Interviewer: What is the target?

Designer: A DUF5615 domain-containing protein from the PVC group of bacteria, possibly just one domain of it. The binder is a nanobody.

Interviewer: Here are the starting sequences, numbered sequentially along each chain rather than by an antibody scheme.

Target: MSLAVYMDVHVPAAVTEGLRRKLLDVRTAQADSAGRLSDEELLARATAVGCVLLTLDADFLEITARWQQHGVPFSGVLFAPQGTPIGRMIEDSELCLAGMTADEFRSRLVHLPLR

Nanobody: QVQLQESGGGSVQAGGSLKLSCAASGRSISTYSIGWFRQAPGQDREFVATISRRGIPIYADSVKGRFTISRDNAKNTGYLQMNSLKPEDTAVYYCAAGTSSLLLWESEVDYWGQGTQVTVSS

Backbone model:
Amino acid sequence: MSLAVYMDVHVPAAVTEGLRRKLLDVRTAQADSAGRLSDEELLARATAVGCVLLTLDADFLEITARWQQHGVPFSGVLFAPQGTPIGRMIEDSELCLAGMTADEFRSRLVHLPLR
Amino acid sequence: QVQLQESGGGSVQAGGSLKLSCAASGRSISTYSIGWFRQAPGQDREFVATISRRGIPIYADSVKGRFTISRDNAKNTGYLQMNSLKPEDTAVYYCAAGTSSLLLWESEVDYWGQGTQVTVSS
């Protein structure tokens, strides 16, 4: 079973569409009316709905490290730097979401692209 | 300028439930995040749960699924529903308020309550 993913507002719509074509469970911050949440609120919301957060925002590197240090759990983060090709985001996100269990992704940040 | 008063603490047997309240005075809590921390004897104060002003909660791993944080801005009160209590939950519980989006550690807390004792016996 593949993991569900929660798209940060700035993730290109083509990535959302590509992942949905691959039959992944994709939710967006826009559809959740979450566009005004702070970064930490967004991570908390994605976690509350059982989704891995996909984001281009490098602030999550420090946020996840601090949450790990303090023992505050989250469902996982896929981080892709600005400029990462859309095809690589789709393919590598699918590999992680289909290949990892919820327990394996719990409180983990994965850098995209995988290579 | 904001005063926080906890209530609802007490003694309970393992498996029991308690509901803590945190009544605020001085200012409306609508612009503050609310949190609960706890401290067992000889231990550092630890994060339990926080809820943002927008109602987004987060929980420590040790309490997730058993505790529920909530807020009622009209009553100027935060709550912590504690179910399936274990002896390890025995501690003084402190209400916290602050302007950070979530209160995950003590440095983000602007106001503390005085604490309420929760004791869980086996």

Where is the site?

Designer: It spans the target's helical E40, E41, A44, R45, R66, W67 and H70, and loop residues including R36 to S38, G71 to P73, and R106. All structures and binding changes here are model predictions, not observations.

Interviewer: Each candidate is compared with the parent, the best design so far. What comes of R54Y in the binder's CDR2, with L104I and W105Y in CDR3?

Designer: The modelled interface improves, making this the parent. Y54 gives up arginine's salt bridge to target E41 but lies against R36 as well as L37. I104 still contacts W67 and V72. Y105 keeps tryptophan's packing on R66 and H70 and adds a hydrogen bond to E40. No substitution can be credited alone.

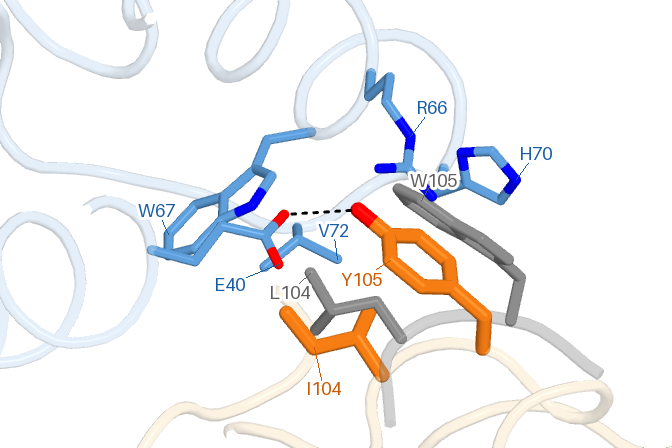
W105Y and L104I near E40, R66, W67, H70 and V72, with old side chains gray, new ones orange and target residues blue. Here and below, any dashes link polar atoms that lie close in one sampled model; a bond that most other predictions lack is treated as absent in the text.

Interviewer: What about S101E in CDR3?

Designer: Computed binding goes down sharply. Serine hydrogen-bonds to target S38 and rests against E41, whereas the glutamate variant has no reliable pose. A longer, negative side chain probably fits poorly beside acidic E41.

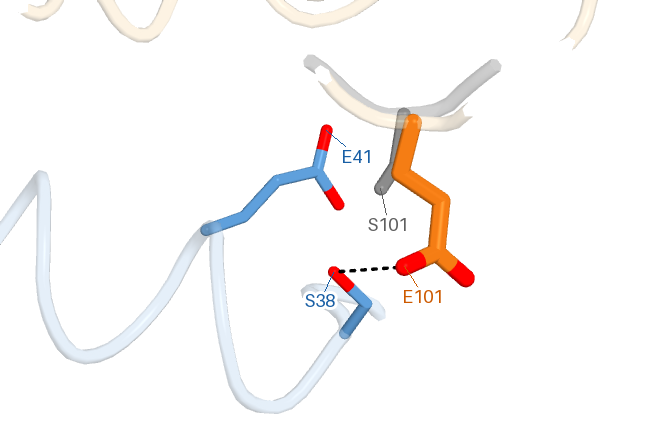
S101E beside target S38 and E41.

Interviewer: And I56V in CDR2?

Designer: Computed binding is essentially unchanged, so the parent stays. Valine, smaller but still branched and nonpolar, touches target L37, A44 and R45 just as isoleucine does.

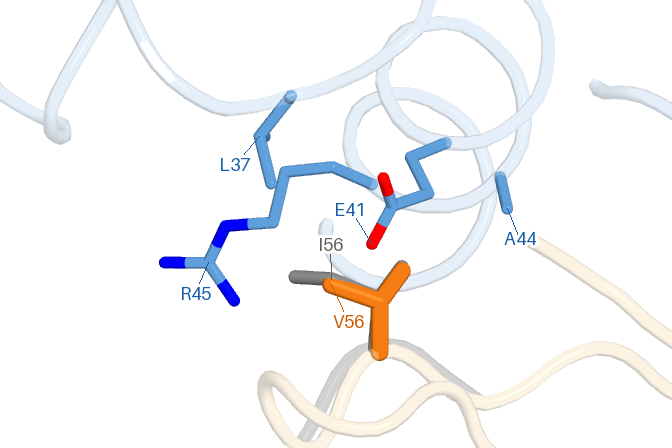
I56V among target L37, E41, A44 and R45.

Interviewer: How does I56Q compare?

Designer: It is predicted to destabilize the complex, and its placement is uncertain. A polar amide is presumably a poor partner for the greasy surface of target L37 and A44.

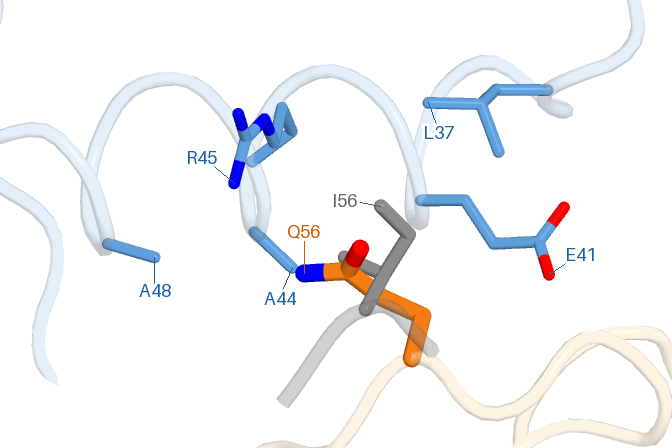
I56Q near target L37, A44 and R45.

Interviewer: What does E108D do in CDR3?

Designer: This candidate is more likely to bind, by the model, and becomes the parent. Neither acid makes a lasting contact with the target here, so the contacts don't explain the gain.

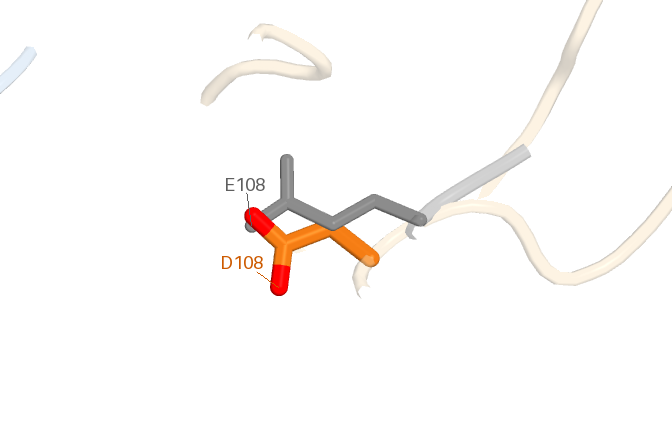
E108D, with no target residue close enough to draw.

Interviewer: What happens with S52N in CDR2?

Designer: The modelled interface deteriorates badly. Serine sits against target E41 and hydrogen-bonds to it. Asparagine can also donate hydrogen bonds, yet yields no dependable pose, suggesting that space is tight.

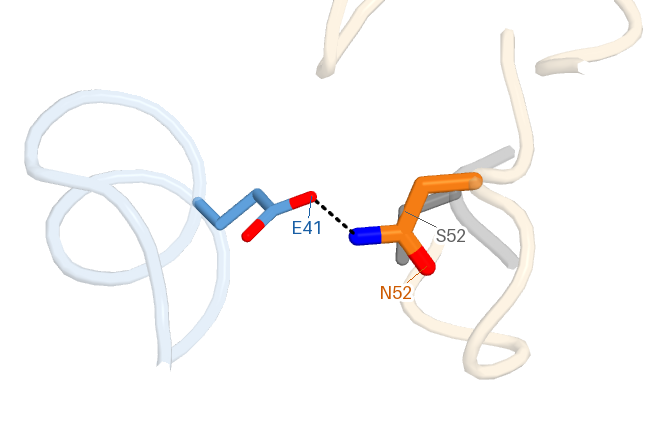
S52N beside target E41.

Interviewer: Suppose S52N comes with S101Q and L102N in CDR3?

Designer: Computed binding again drops steeply, with no settled pose. This replaces the serines bonded to target E41 and S38, and the leucine lying against E40 and E41. S52N is damaging alone, so the others' share is unclear.

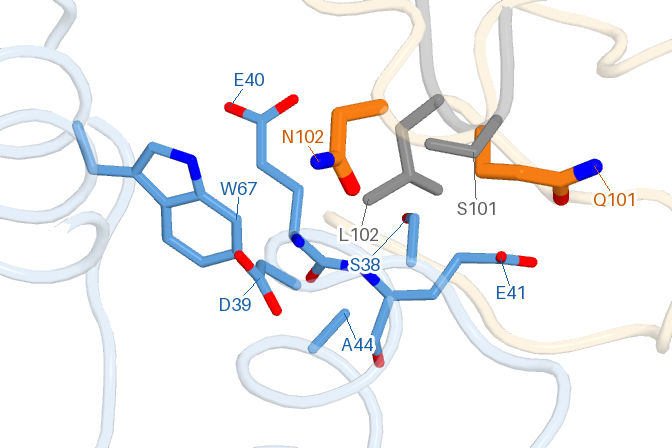
S101Q and L102N laid onto the parent's pose, near target S38, E40 and E41.

Interviewer: What about Y54P?

Designer: It is predicted to destabilize the complex greatly, leaving the pose uncertain. Proline cannot offer tyrosine's broad face to target R36 and L37, and may also distort CDR2.

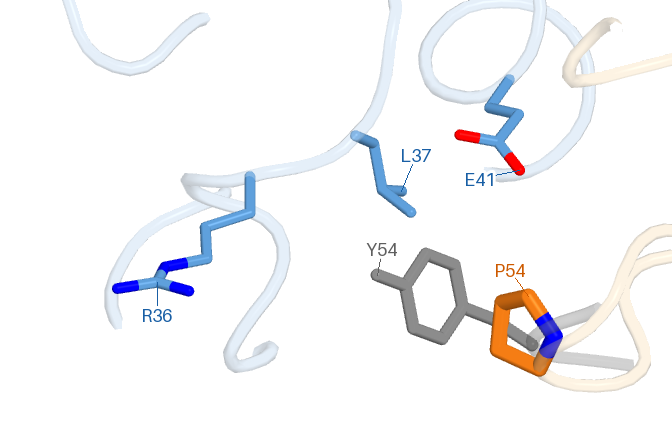
Y54P near target R36, L37 and E41.

Interviewer: And Y54D?

Designer: By the model, it is far less likely to bind, and no trustworthy pose emerges. Aspartate might seem a match for target R36, but it removes the ring and probably puts negative charge near E41.

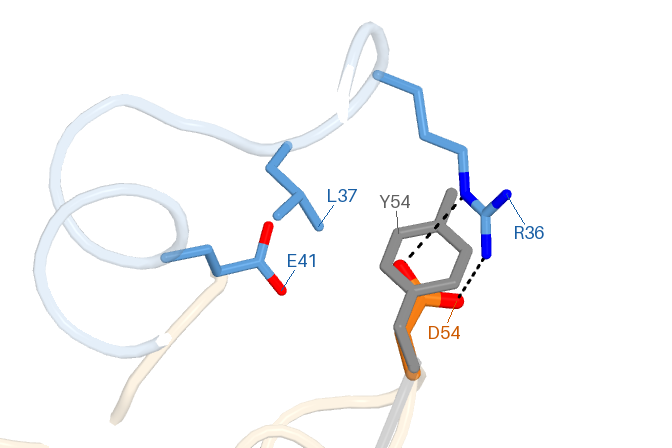
Y54D near target R36, L37 and E41.

Interviewer: How about Y54N and Y59N in CDR2, together with Y105F?

Designer: The modelled interface deteriorates severely. N54 hydrogen-bonds to target E41 and keeps L37 but loses R36. F105 loses the bond to E40. Position 59, previously grazing V72 and P73, now grazes only P73. Elsewhere, binder I104 replaces I58 against V72, and binder K64 nears the similarly charged R106. The blame cannot be divided.

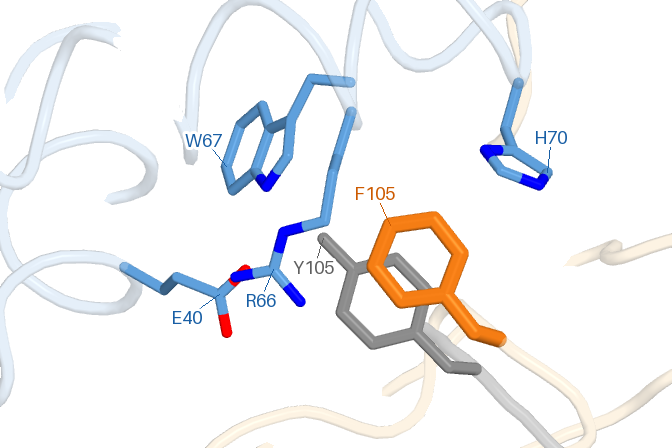
Y105F near target E40, R66, W67 and H70.

Interviewer: What does Y59R do alone?

Designer: Computed binding goes down. Like tyrosine, arginine only skims target V72 and P73. Binder K64 again approaches target R106, so repulsion between positive charges may contribute.

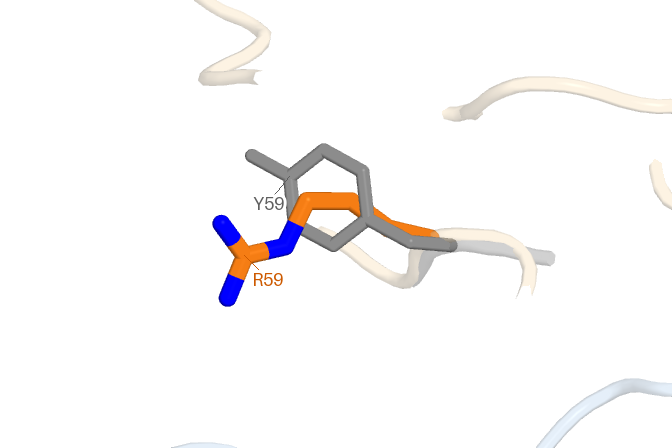
Y59R, with no target residue close enough to draw.

Interviewer: And I56T, S101N and L102F together?

Designer: They are predicted to destabilize the complex strongly, and the model cannot place the binder reliably. Threonine adds polarity where isoleucine meets target L37 and A44, while the larger CDR3 residues may crowd S38, E40 and E41. Any of these could matter.

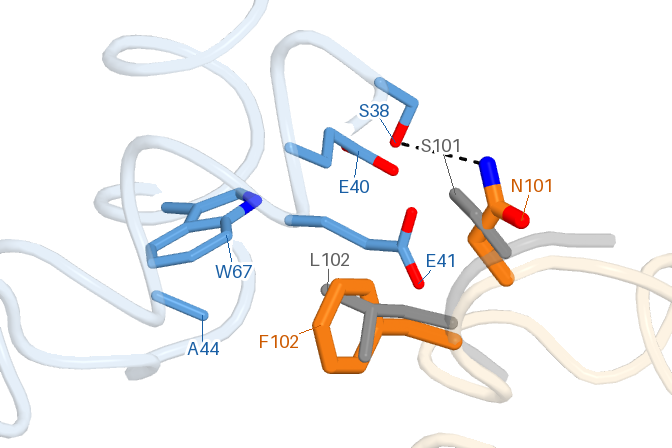
L102F and S101N near target S38, E40 and E41.

Interviewer: What follows from I104V?

Designer: Computed binding falls a long way. In this parent, isoleucine leans on target W67, whereas valine touches V72 instead. Binder F47 loses V72, and binder Y54 picks up E41. The shorter side chain seems unable to maintain the hydrophobic contact with W67.

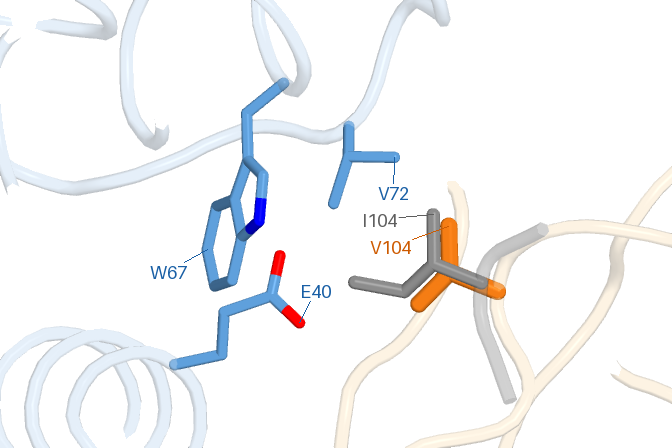
I104V near target E40, W67 and V72.

Interviewer: What about Y54L?

Designer: This candidate is less likely to bind, by the model. Leucine keeps target L37 but loses R36, suggesting that nonpolar character alone cannot replace tyrosine's reach and flat ring.

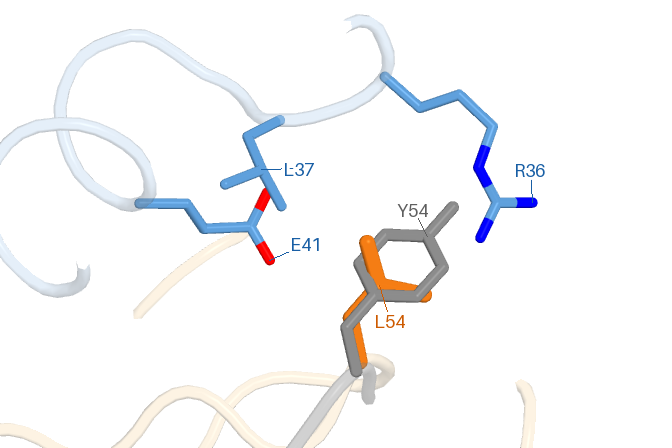
Y54L near target R36, L37 and E41.

Interviewer: And Y54W with P57S and I58M, all in CDR2?

Designer: The modelled interface deteriorates. W54 still covers target R36 and L37, S57 brushes A44 as proline does, and M58 keeps isoleucine's contacts with A44, W67 and V72. The contacts offer no explanation, and tryptophan cannot be judged separately.

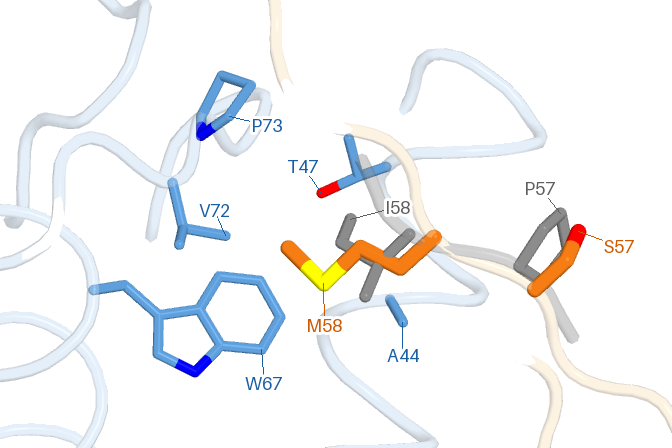
I58M and P57S near target A44, W67 and V72.

Interviewer: How does S101N fare by itself?

Designer: Computed binding goes down. Asparagine preserves the hydrogen bond to target S38 and the contact with E41, and also presses against S38. Keeping the bond is apparently insufficient, and serine's small size may matter too.

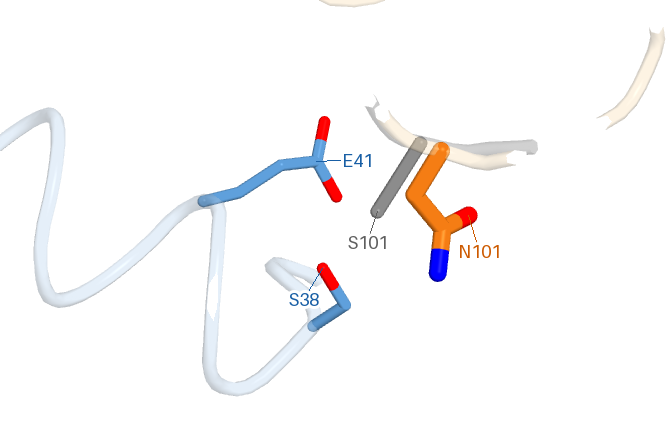
S101N beside target S38 and E41.

Interviewer: What about I58A?

Designer: It is predicted to stabilize the complex greatly, and becomes the parent. Isoleucine contacts target A44, W67 and V72, while alanine merely grazes A44. However, binder I104 now reaches V72, and binder Y105 gains a hydrogen bond to W67. Removing bulk plausibly lets CDR3 settle more closely.

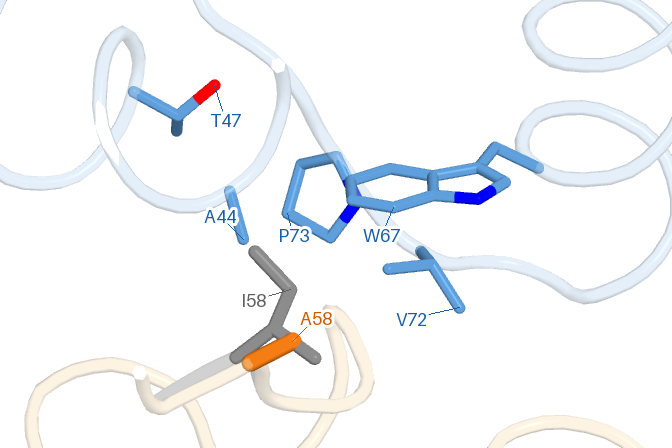
I58A near target A44, W67 and V72.

Interviewer: What do S52E, S101G and Y105F do together?

Designer: The model makes binding much less likely and finds no convincing pose. The hydroxyls that bond to target E41, S38, E40 and W67 are all removed, and E52 would put an acid beside E41. Their separate effects are unresolved.

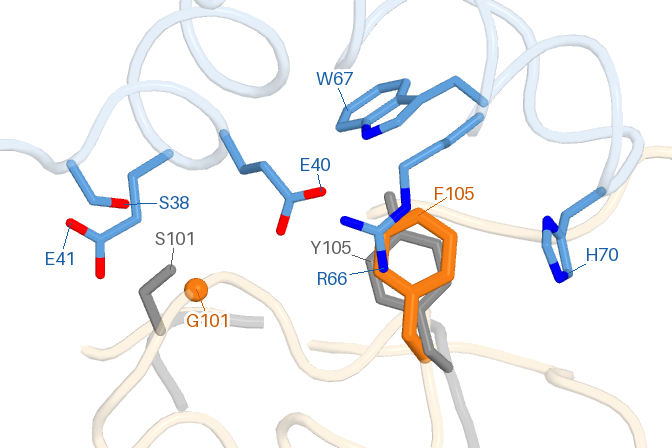
Y105F and S101G near target S38, E40, E41 and W67.

Interviewer: And Y105F alone?

Designer: Computed binding goes down heavily. Phenylalanine still lies against target R66 and H70, but loses the packing on E40 and the hydrogen bonds to E40 and W67. Only the hydroxyl differs, so it appears to be an important anchor.

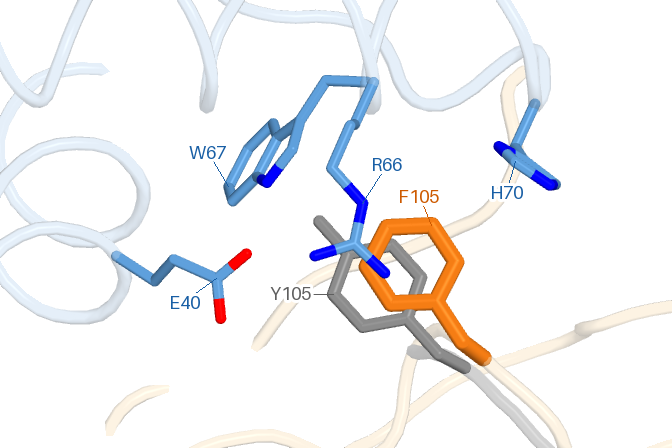
Y105F near target E40, R66, W67 and H70.

Interviewer: Which design is best overall?

Designer: The one carrying R54Y, I58A, L104I, W105Y and E108D. It is predicted to bind far better than the start, with a confidently modelled interface.

Its sequence is: QVQLQESGGGSVQAGGSLKLSCAASGRSISTYSIGWFRQAPGQDREFVATISRYGIPAYADSVKGRFTISRDNAKNTGYLQMNSLKPEDTAVYYCAAGTSSLLIYESDVDYWGQGTQVTVSS

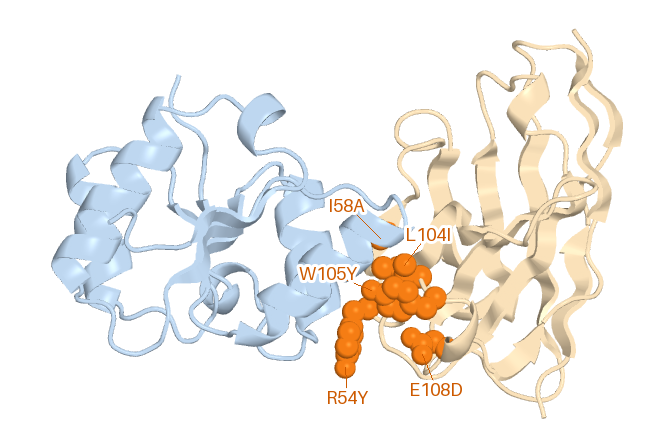
The whole final complex, with the target pale blue, the binder pale orange and side chains that differ from the start as orange spheres.

Interviewer: So what does this target want from a binder?

Designer: The predictions favor small hydroxyl side chains at binder positions 52 and 101, bonding to target E41 and S38. They favor tyrosine at 54, across R36 and L37, and at 105, where the ring meets R66 and H70 and the hydroxyl engages E40 and W67. Position 56 suits isoleucine or valine against L37, A44 and R45, and 104 suits isoleucine against W67 and V72. Alanine is preferred at 58, apparently leaving room for CDR3, and aspartate at 108, for unclear reasons.

Binder L102 lies on target E40 and E41. In the framework, F47 meets target V72, while D61 forms a salt bridge with R106 and a backbone hydrogen bond with G71. None of these is varied alone.

The predictions argue against acids near target E41, enlarging either serine, glutamine at 56, extra bulk at 58, arginine at 59 and shortening 104, and against losing the ring at 54 or the hydroxyl at 105.